A methionine sat at the heart of the binding site, on a helix of Cmr5, a CRISPR type III-B/RAMP module-associated protein from Campylobacterota. Against this target stood a minibinder of 77 residues. All structures and outcomes here were model predictions, not experimental results.

Target sequence: MSKSLEYYLPKAMDAIEQLKISNEKGEVPKQFNGYISSFGASLRQAGLLATVLVYRNENANAEESREKVVLAIEKMLGESIVVNNAVAKTMRNKVEQAAIALKLALRSYKLV

Starting binder: DDHMEELIEILFKMVDNPEITKKKLYRYLRFAGNLFRQIVAQFKSSGDDDSDEYKELLEMVFELFIKIIEKLRKFSQ

Structure prediction before any mutation:
Amino acid sequence: MSKSLEYYLPKAMDAIEQLKISNEKGEVPKQFNGYISSFGASLRQAGLLATVLVYRNENANAEESREKVVLAIEKMLGESIVVNNAVAKTMRNKVEQAAIALKLALRSYKLV
Amino acid sequence: DDHMEELIEILFKMVDNPEITKKKLYRYLRFAGNLFRQIVAQFKSSGDDDSDEYKELLEMVFELFIKIIEKLRKFSQ
């Protein structure tokens, strides 16, 4: 059993509920699952800073906004990913581990 | 999927938490139901009715389901 997943998985589920990514029936928009997968791909291709900035520039009022991926990960980590337009050297691994746990947590939700 | 067993094992640990709330138990009950349906659907689509892996996953989710219900019953006493 992965220690990283054991640590982050409950935090992922709490973030999904607290940010109202899931509705009261425990359902999550299927687009959110895709946003997490694209986030991971963008980390590998464009890097962490660029990915977060692109995801934060989405219209935050949209129900399926990409910004909620960043917000969920920040809530799971208990800290902001980007500070003064920069990311700390150790942040990449934390974000990757949190994103993996967030993707796995969605397996427990009905996607609508 | 390769991570399904690990997810179920972590859910067992989360349910075992002595400080677990009734609200979280209902959340995890929904999760067990969702996982059960997903495993059954995968089992049907693969046509592998006798797979030891799928039988083991279903049994794990069933045991998780029972554990959650037993804990919820204690909250009602």

That methionine, Met13, lay against binder Leu11, Met14 and Phe31. The binder's first helix also covered target Met1, Leu5, Leu9 and Leu104, while its second formed salt bridges with target Asp14 and Glu17 and hydrogen bonds to the backbone of target Arg107 and Ser108. Each variant was made from, and compared with, the best design so far, called the parent.

## Variant 1: F31W

Owing to F31W, the predicted complex weakened greatly. Binder Phe31, in the second helix, had rested against target Met13, Ser108 and Tyr109. Tryptophan kept those neighbours, reached target Glu17 and hydrogen-bonded to Tyr109. The added contacts did not explain the loss, though the larger ring may have fitted poorly.

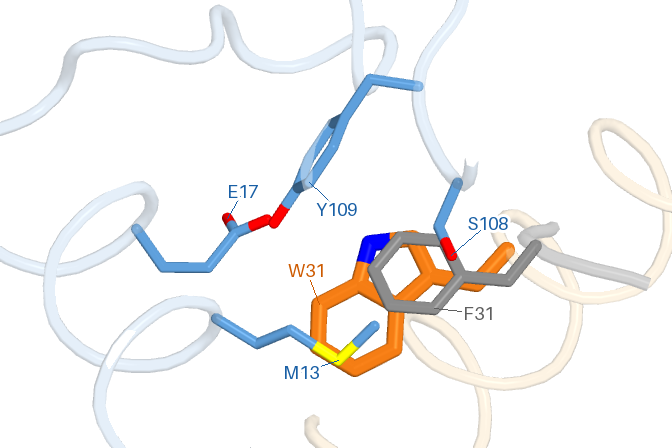
F31W beside target Met13, Glu17, Ser108 and Tyr109, with the old side chain gray, the new one orange and target residues blue. In every panel, a dashed line is a polar contact in that particular model; the text follows the consensus of the predictions, so the two can differ.

## Variant 2: H3F

With H3F in place, the binder was predicted to underperform the parent. Binder His3, early in the first helix, had only grazed target Leu104, whereas phenylalanine settled against it. More hydrophobic contact was evidently not enough, and a polar side chain may suit this position better.

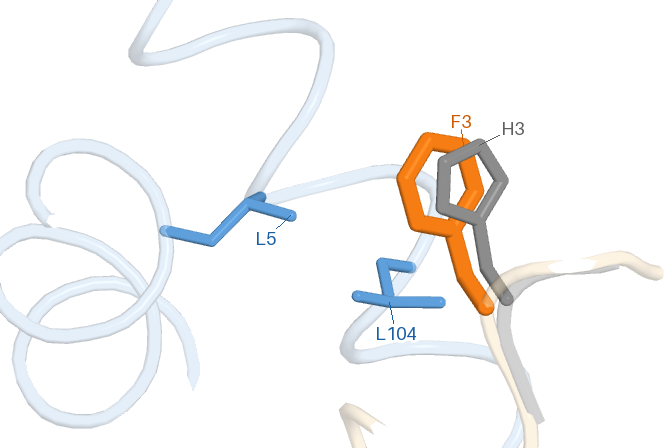
H3F near target Leu5 and Leu104.

## Variant 3: E6R

Assessed the E6R variant; computed verdict, inconsequential. Arginine kept the first helix's hydrogen bond to the backbone of target Ser2 and formed a salt bridge with the target's own Glu6. It gave up packing against target Met1 and Leu5, and binder Glu9, Ile10 and Lys13 also lost Met1. Gain and loss plausibly cancelled, and the parent stayed.

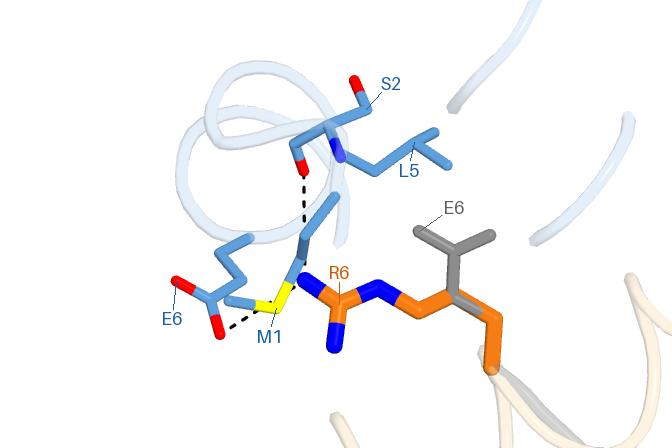
E6R with target Met1, Ser2, Leu5 and Glu6.

## Variant 4: E6Q, M14F, Q38T

The modelled interface for E6Q, M14F and Q38T was far worse than the parent's. Previously, binder Glu6 had held the target's N-terminus, Met14 had covered target Pro10 and Met13, and Gln38 had bonded to the backbone of target Arg107. The variant could not be placed reliably, and no single mutation could be blamed.

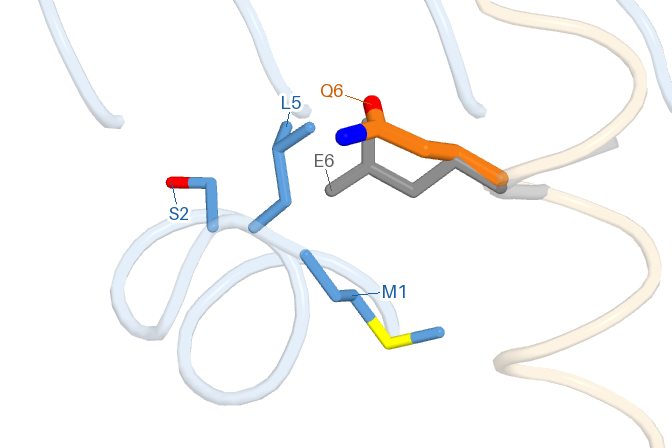
E6Q with target Met1, Ser2 and Leu5.

## Variant 5: F31N, N34I, D52E

When F31N, N34I and D52E went into the binder, predicted affinity fell sharply. The binder docked differently, without Phe31's packing or Asn34's hydrogen bond to the backbone of target Ser108, and neither replacement found a lasting partner. Position 52, in the third helix, stayed away from the target before and after.

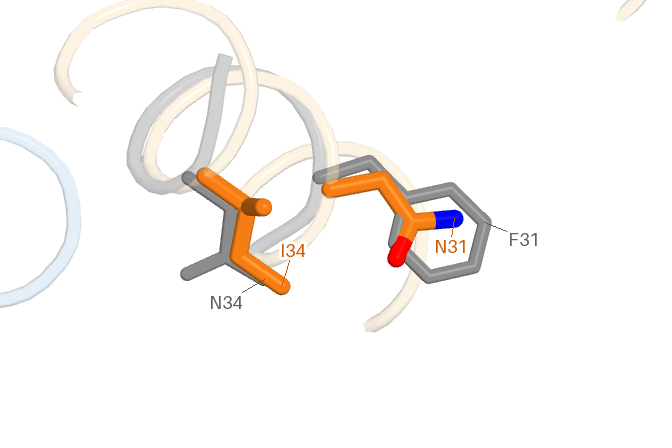
F31N and N34I, with the old binder laid onto the new pose and no target residue close enough to draw.

## Variant 6: M4S, L7F, M14A

Owing to M4S, L7F and M14A, the modelled complex weakened severely and had no dependable arrangement. Along the binder's first helix, Met4 had brushed target Arg107, Leu7 had nestled against target Leu9 and Leu104, and Met14 had covered target Pro10 and Met13. Shrinking two side chains while enlarging a third may have spoiled this hydrophobic face.

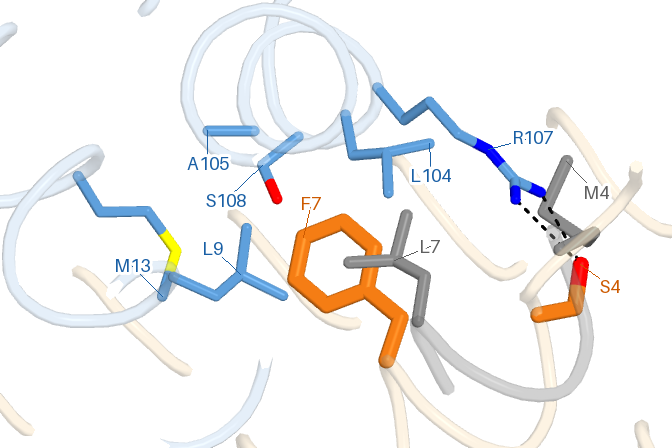
L7F and M4S with target Leu9, Met13, Leu104, Ala105, Arg107 and Ser108.

## Variant 7: V40S

With V40S in place, the binder was predicted to outbind the parent, and the mutation was carried forward. Neither side chain at this second-helix position had a persistent target contact. Elsewhere, binder Arg27 gained packing against target Met13, while binder Asp1 and Lys24 lost their salt bridges to target Arg107 and Asp14. These shifts did not explain the improvement.

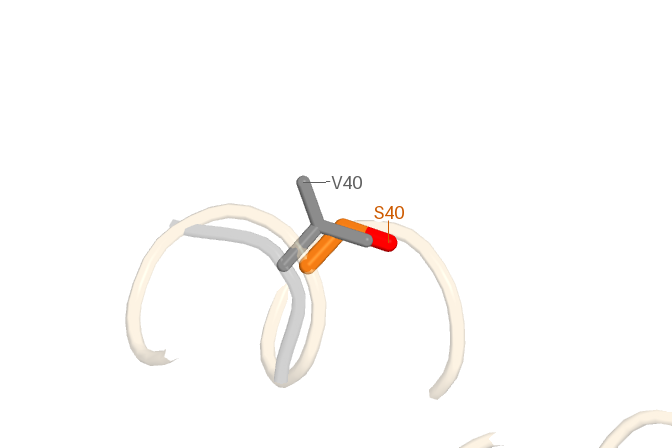
V40S, with no target residue close enough to draw.

## Variant 8: D1G, E9A, F31H

Assessed the D1G, E9A and F31H variant; computed verdict, strongly detrimental. Binder Asp1 was already free of the target, but Glu9 had leaned on target Met1, and Phe31 on the patch around target Met13. The binder moved to another pose in which none of the three positions held on. Lost packing was a possible cause.

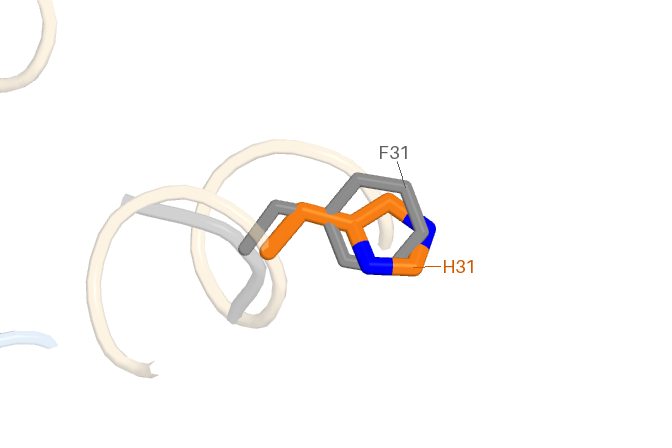
F31H, with the old binder laid onto the new pose and no target residue near enough to show.

## Variant 9: N34I

The predicted interface for N34I alone was much poorer than the parent's. Isoleucine exchanged the hydrogen bond to the backbone of target Ser108 for packing against Ser108 and Tyr109. Binder Arg30 reached target Gly26, and Arg27 left target Met13. In this parent, the nonpolar contact apparently failed to repay the lost bond.

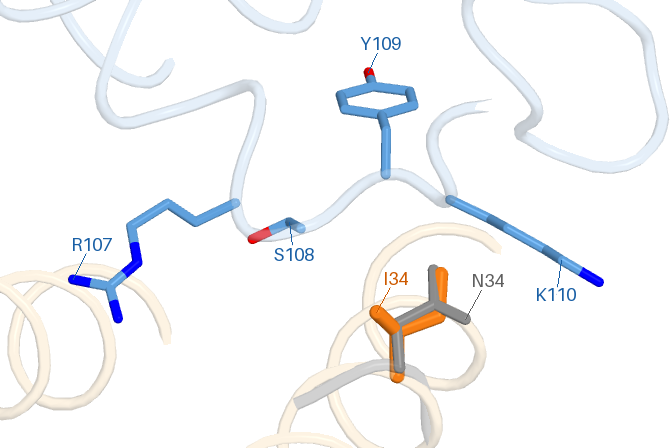
N34I with target Arg107, Ser108, Tyr109 and Lys110.

## Variant 10: E6P

When E6P went into the binder, expected affinity fell. Proline kept none of the glutamate's contacts with target Met1, Ser2 and Leu5, and binder Lys13 also slipped off Met1. Lacking a backbone amide hydrogen, proline may have unsettled the first helix, and unlike arginine it brought no compensating contact.

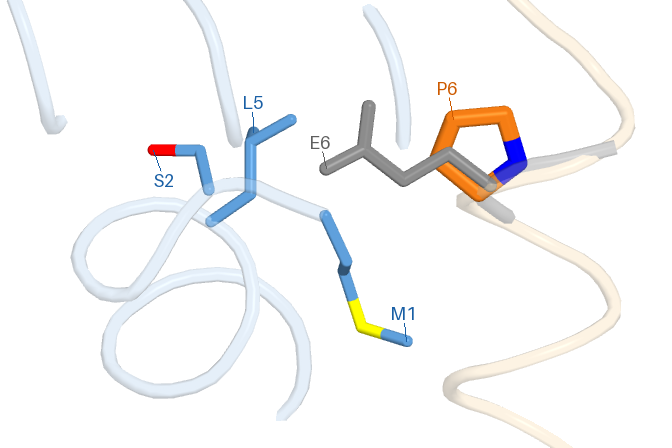
E6P with target Met1, Ser2 and Leu5.

## Variant 11: Q42S

After Q42S, the modelled complex stayed about as strong as before, and the mutation was not kept. Binder Gln42, in the second helix, had only skimmed target Arg107, and the shorter serine fell out of reach. That marginal contact seemed to contribute little.

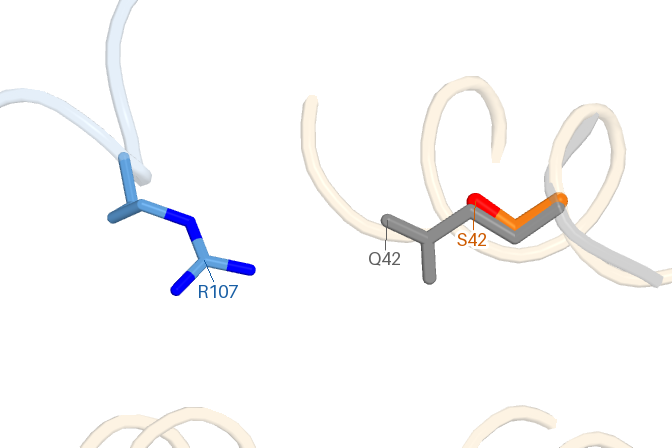
Q42S near target Arg107.

## Variant 12: E6Y, I10W, K13Y

With E6Y, I10W and K13Y in place, the binder was predicted to fall far short of the parent, and its placement was uncertain. All three first-helix residues had touched target Met1. Binder Ile10 had also fitted against target Leu5, Glu6 and Leu9, and Lys13 had paired with target Glu6. Three aromatic rings probably crowded this face, besides removing the charge needed for that salt bridge.

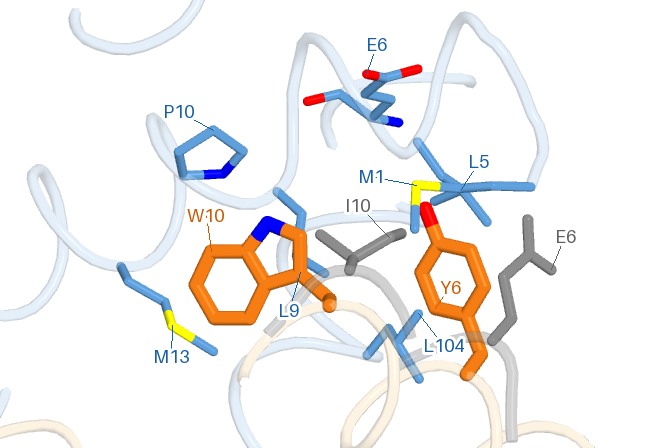
E6Y and I10W with target Met1, Leu5, Glu6, Leu9, Pro10, Met13 and Leu104.

## Variant 13: D1Y, E9A, F31V

Assessed the D1Y, E9A and F31V variant; computed verdict, highly detrimental. No trustworthy pose emerged. Binder Asp1 had no stable contact to lose, but the shorter side chains at 9 and 31 may have missed target Met1 and Met13. Their effects could not be separated.

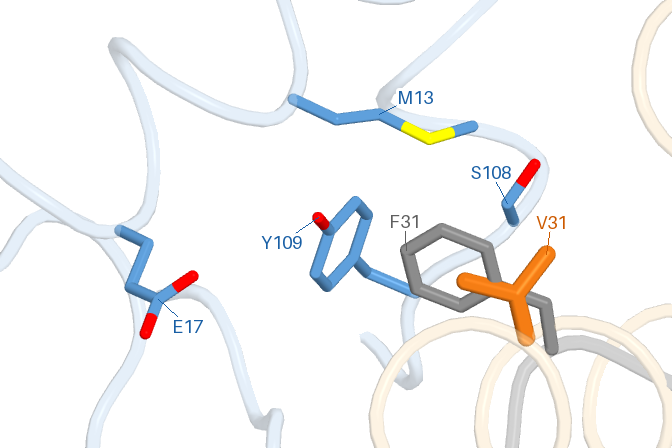
F31V with target Met13, Glu17, Ser108 and Tyr109.

## Variant 14: H3E, I8L, L35I

The predicted interface for H3E, I8L and L35I was better than the parent's, and all three were kept. Binder position 3 traded packing against target Leu104 for a salt bridge with target Arg107. That arginine also regained binder Asp1 and met binder Met4 and Leu7, so acids faced its charge while nonpolar side chains lay alongside it.

Binder Ile35 settled against target Ser108, which leucine had only grazed, Leu8 stayed off the interface, and Arg27 lost target Met13. Enclosing Arg107 was a plausible source of the gain, though no mutation was isolated.

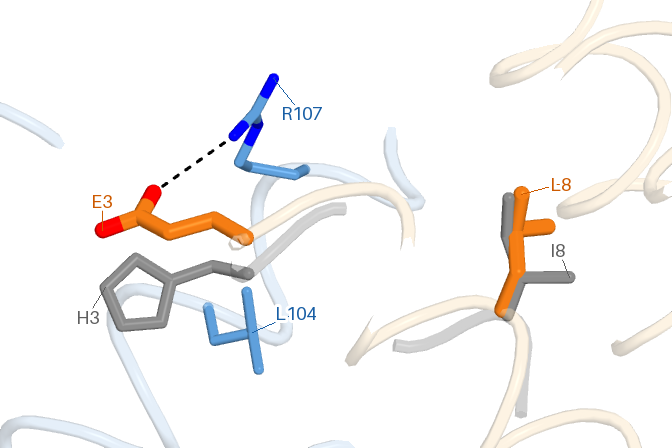
H3E and I8L with target Leu104 and Arg107.

## Variant 15: K23H, F31N, N34I

When K23H, F31N and N34I went into the binder, predicted affinity rose, and this became the parent. Binder Asn31 kept the phenylalanine's three partners, while Ile34 spread across target Gly26, Ser108, Tyr109 and Lys110. Position 23, also in the second helix, remained unengaged. Binder Leu11 and Tyr28 closed on target Met13, Met14 shifted from there to target Leu9, and binder Glu6 lost target Leu5.

The same pair at 31 and 34 had fared badly in variant 5. The mutations inherited since then, or K23H in place of D52E, may have let the binder accommodate it.

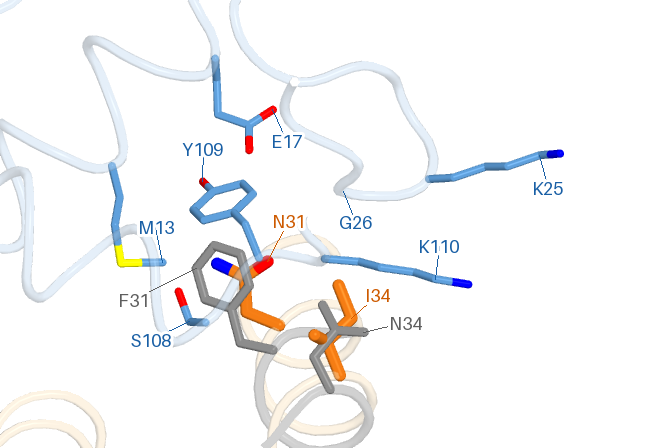
N34I and F31N with target Met13, Glu17, Lys25, Gly26, Ser108, Tyr109 and Lys110.

## Variant 16: E9K

After E9K, the computed complex held about as before, so the parent stayed. Lysine rested against target Met1 just as glutamate had. This first-helix contact probably relied on the side chain's carbon stem more than its charge.

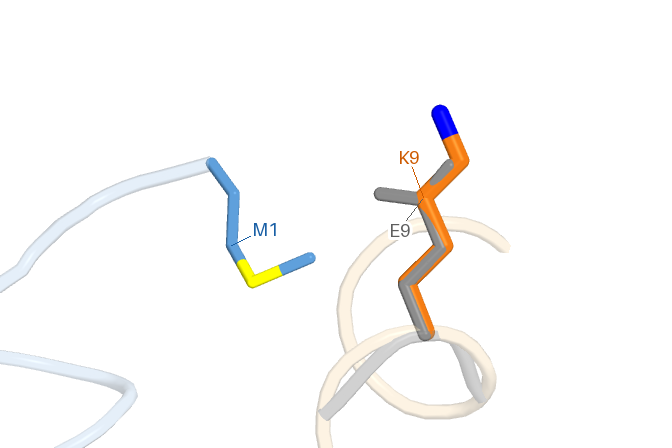
E9K beside target Met1.

## The final design

Variant 15 was the overall best, with a confidently modelled interface and a far better predicted result than the start. It carried H3E, I8L, K23H, F31N, N34I, L35I and V40S.

Final binder: DDEMEELLEILFKMVDNPEITKHKLYRYLRNAGIIFRQISAQFKSSGDDDSDEYKELLEMVFELFIKIIEKLRKFSQ

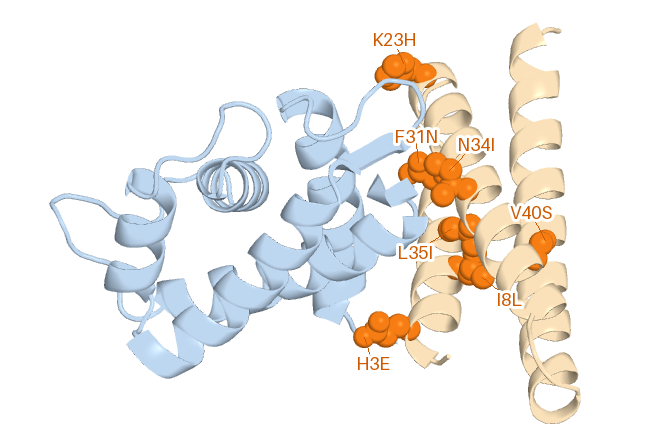
The whole final complex, with the target pale blue, the binder pale orange and side chains that differ from the start as orange spheres.

## What the target wanted

The predictions favored an aliphatic face on the binder's first helix, with Leu7, Ile10, Leu11 and Met14 covering target Leu5, Leu9, Pro10, Met13 and Leu104. Complementary charges bordered it: binder Asp1 and Glu3 for target Arg107, Lys13 for target Glu6, and Lys24, Arg27 and Arg30 for target Asp14 and Glu17. Binder positions 6 and 9 accepted long side chains of either charge.

On the binder's second helix, the predictions favored Asn31 with Ile34 against target Ser108 and Tyr109, supported by Ile35 and Gln38's hydrogen bond to the target backbone. That pair succeeded only in the final background, and earlier parents did better with Phe31 and Asn34. Serine was preferred to valine at 40, for no clear reason.

The predictions disfavored new or larger aromatic rings on the binding face, proline at 6, and Ile34 introduced alone. Extra contacts by themselves were no guarantee of better predicted binding.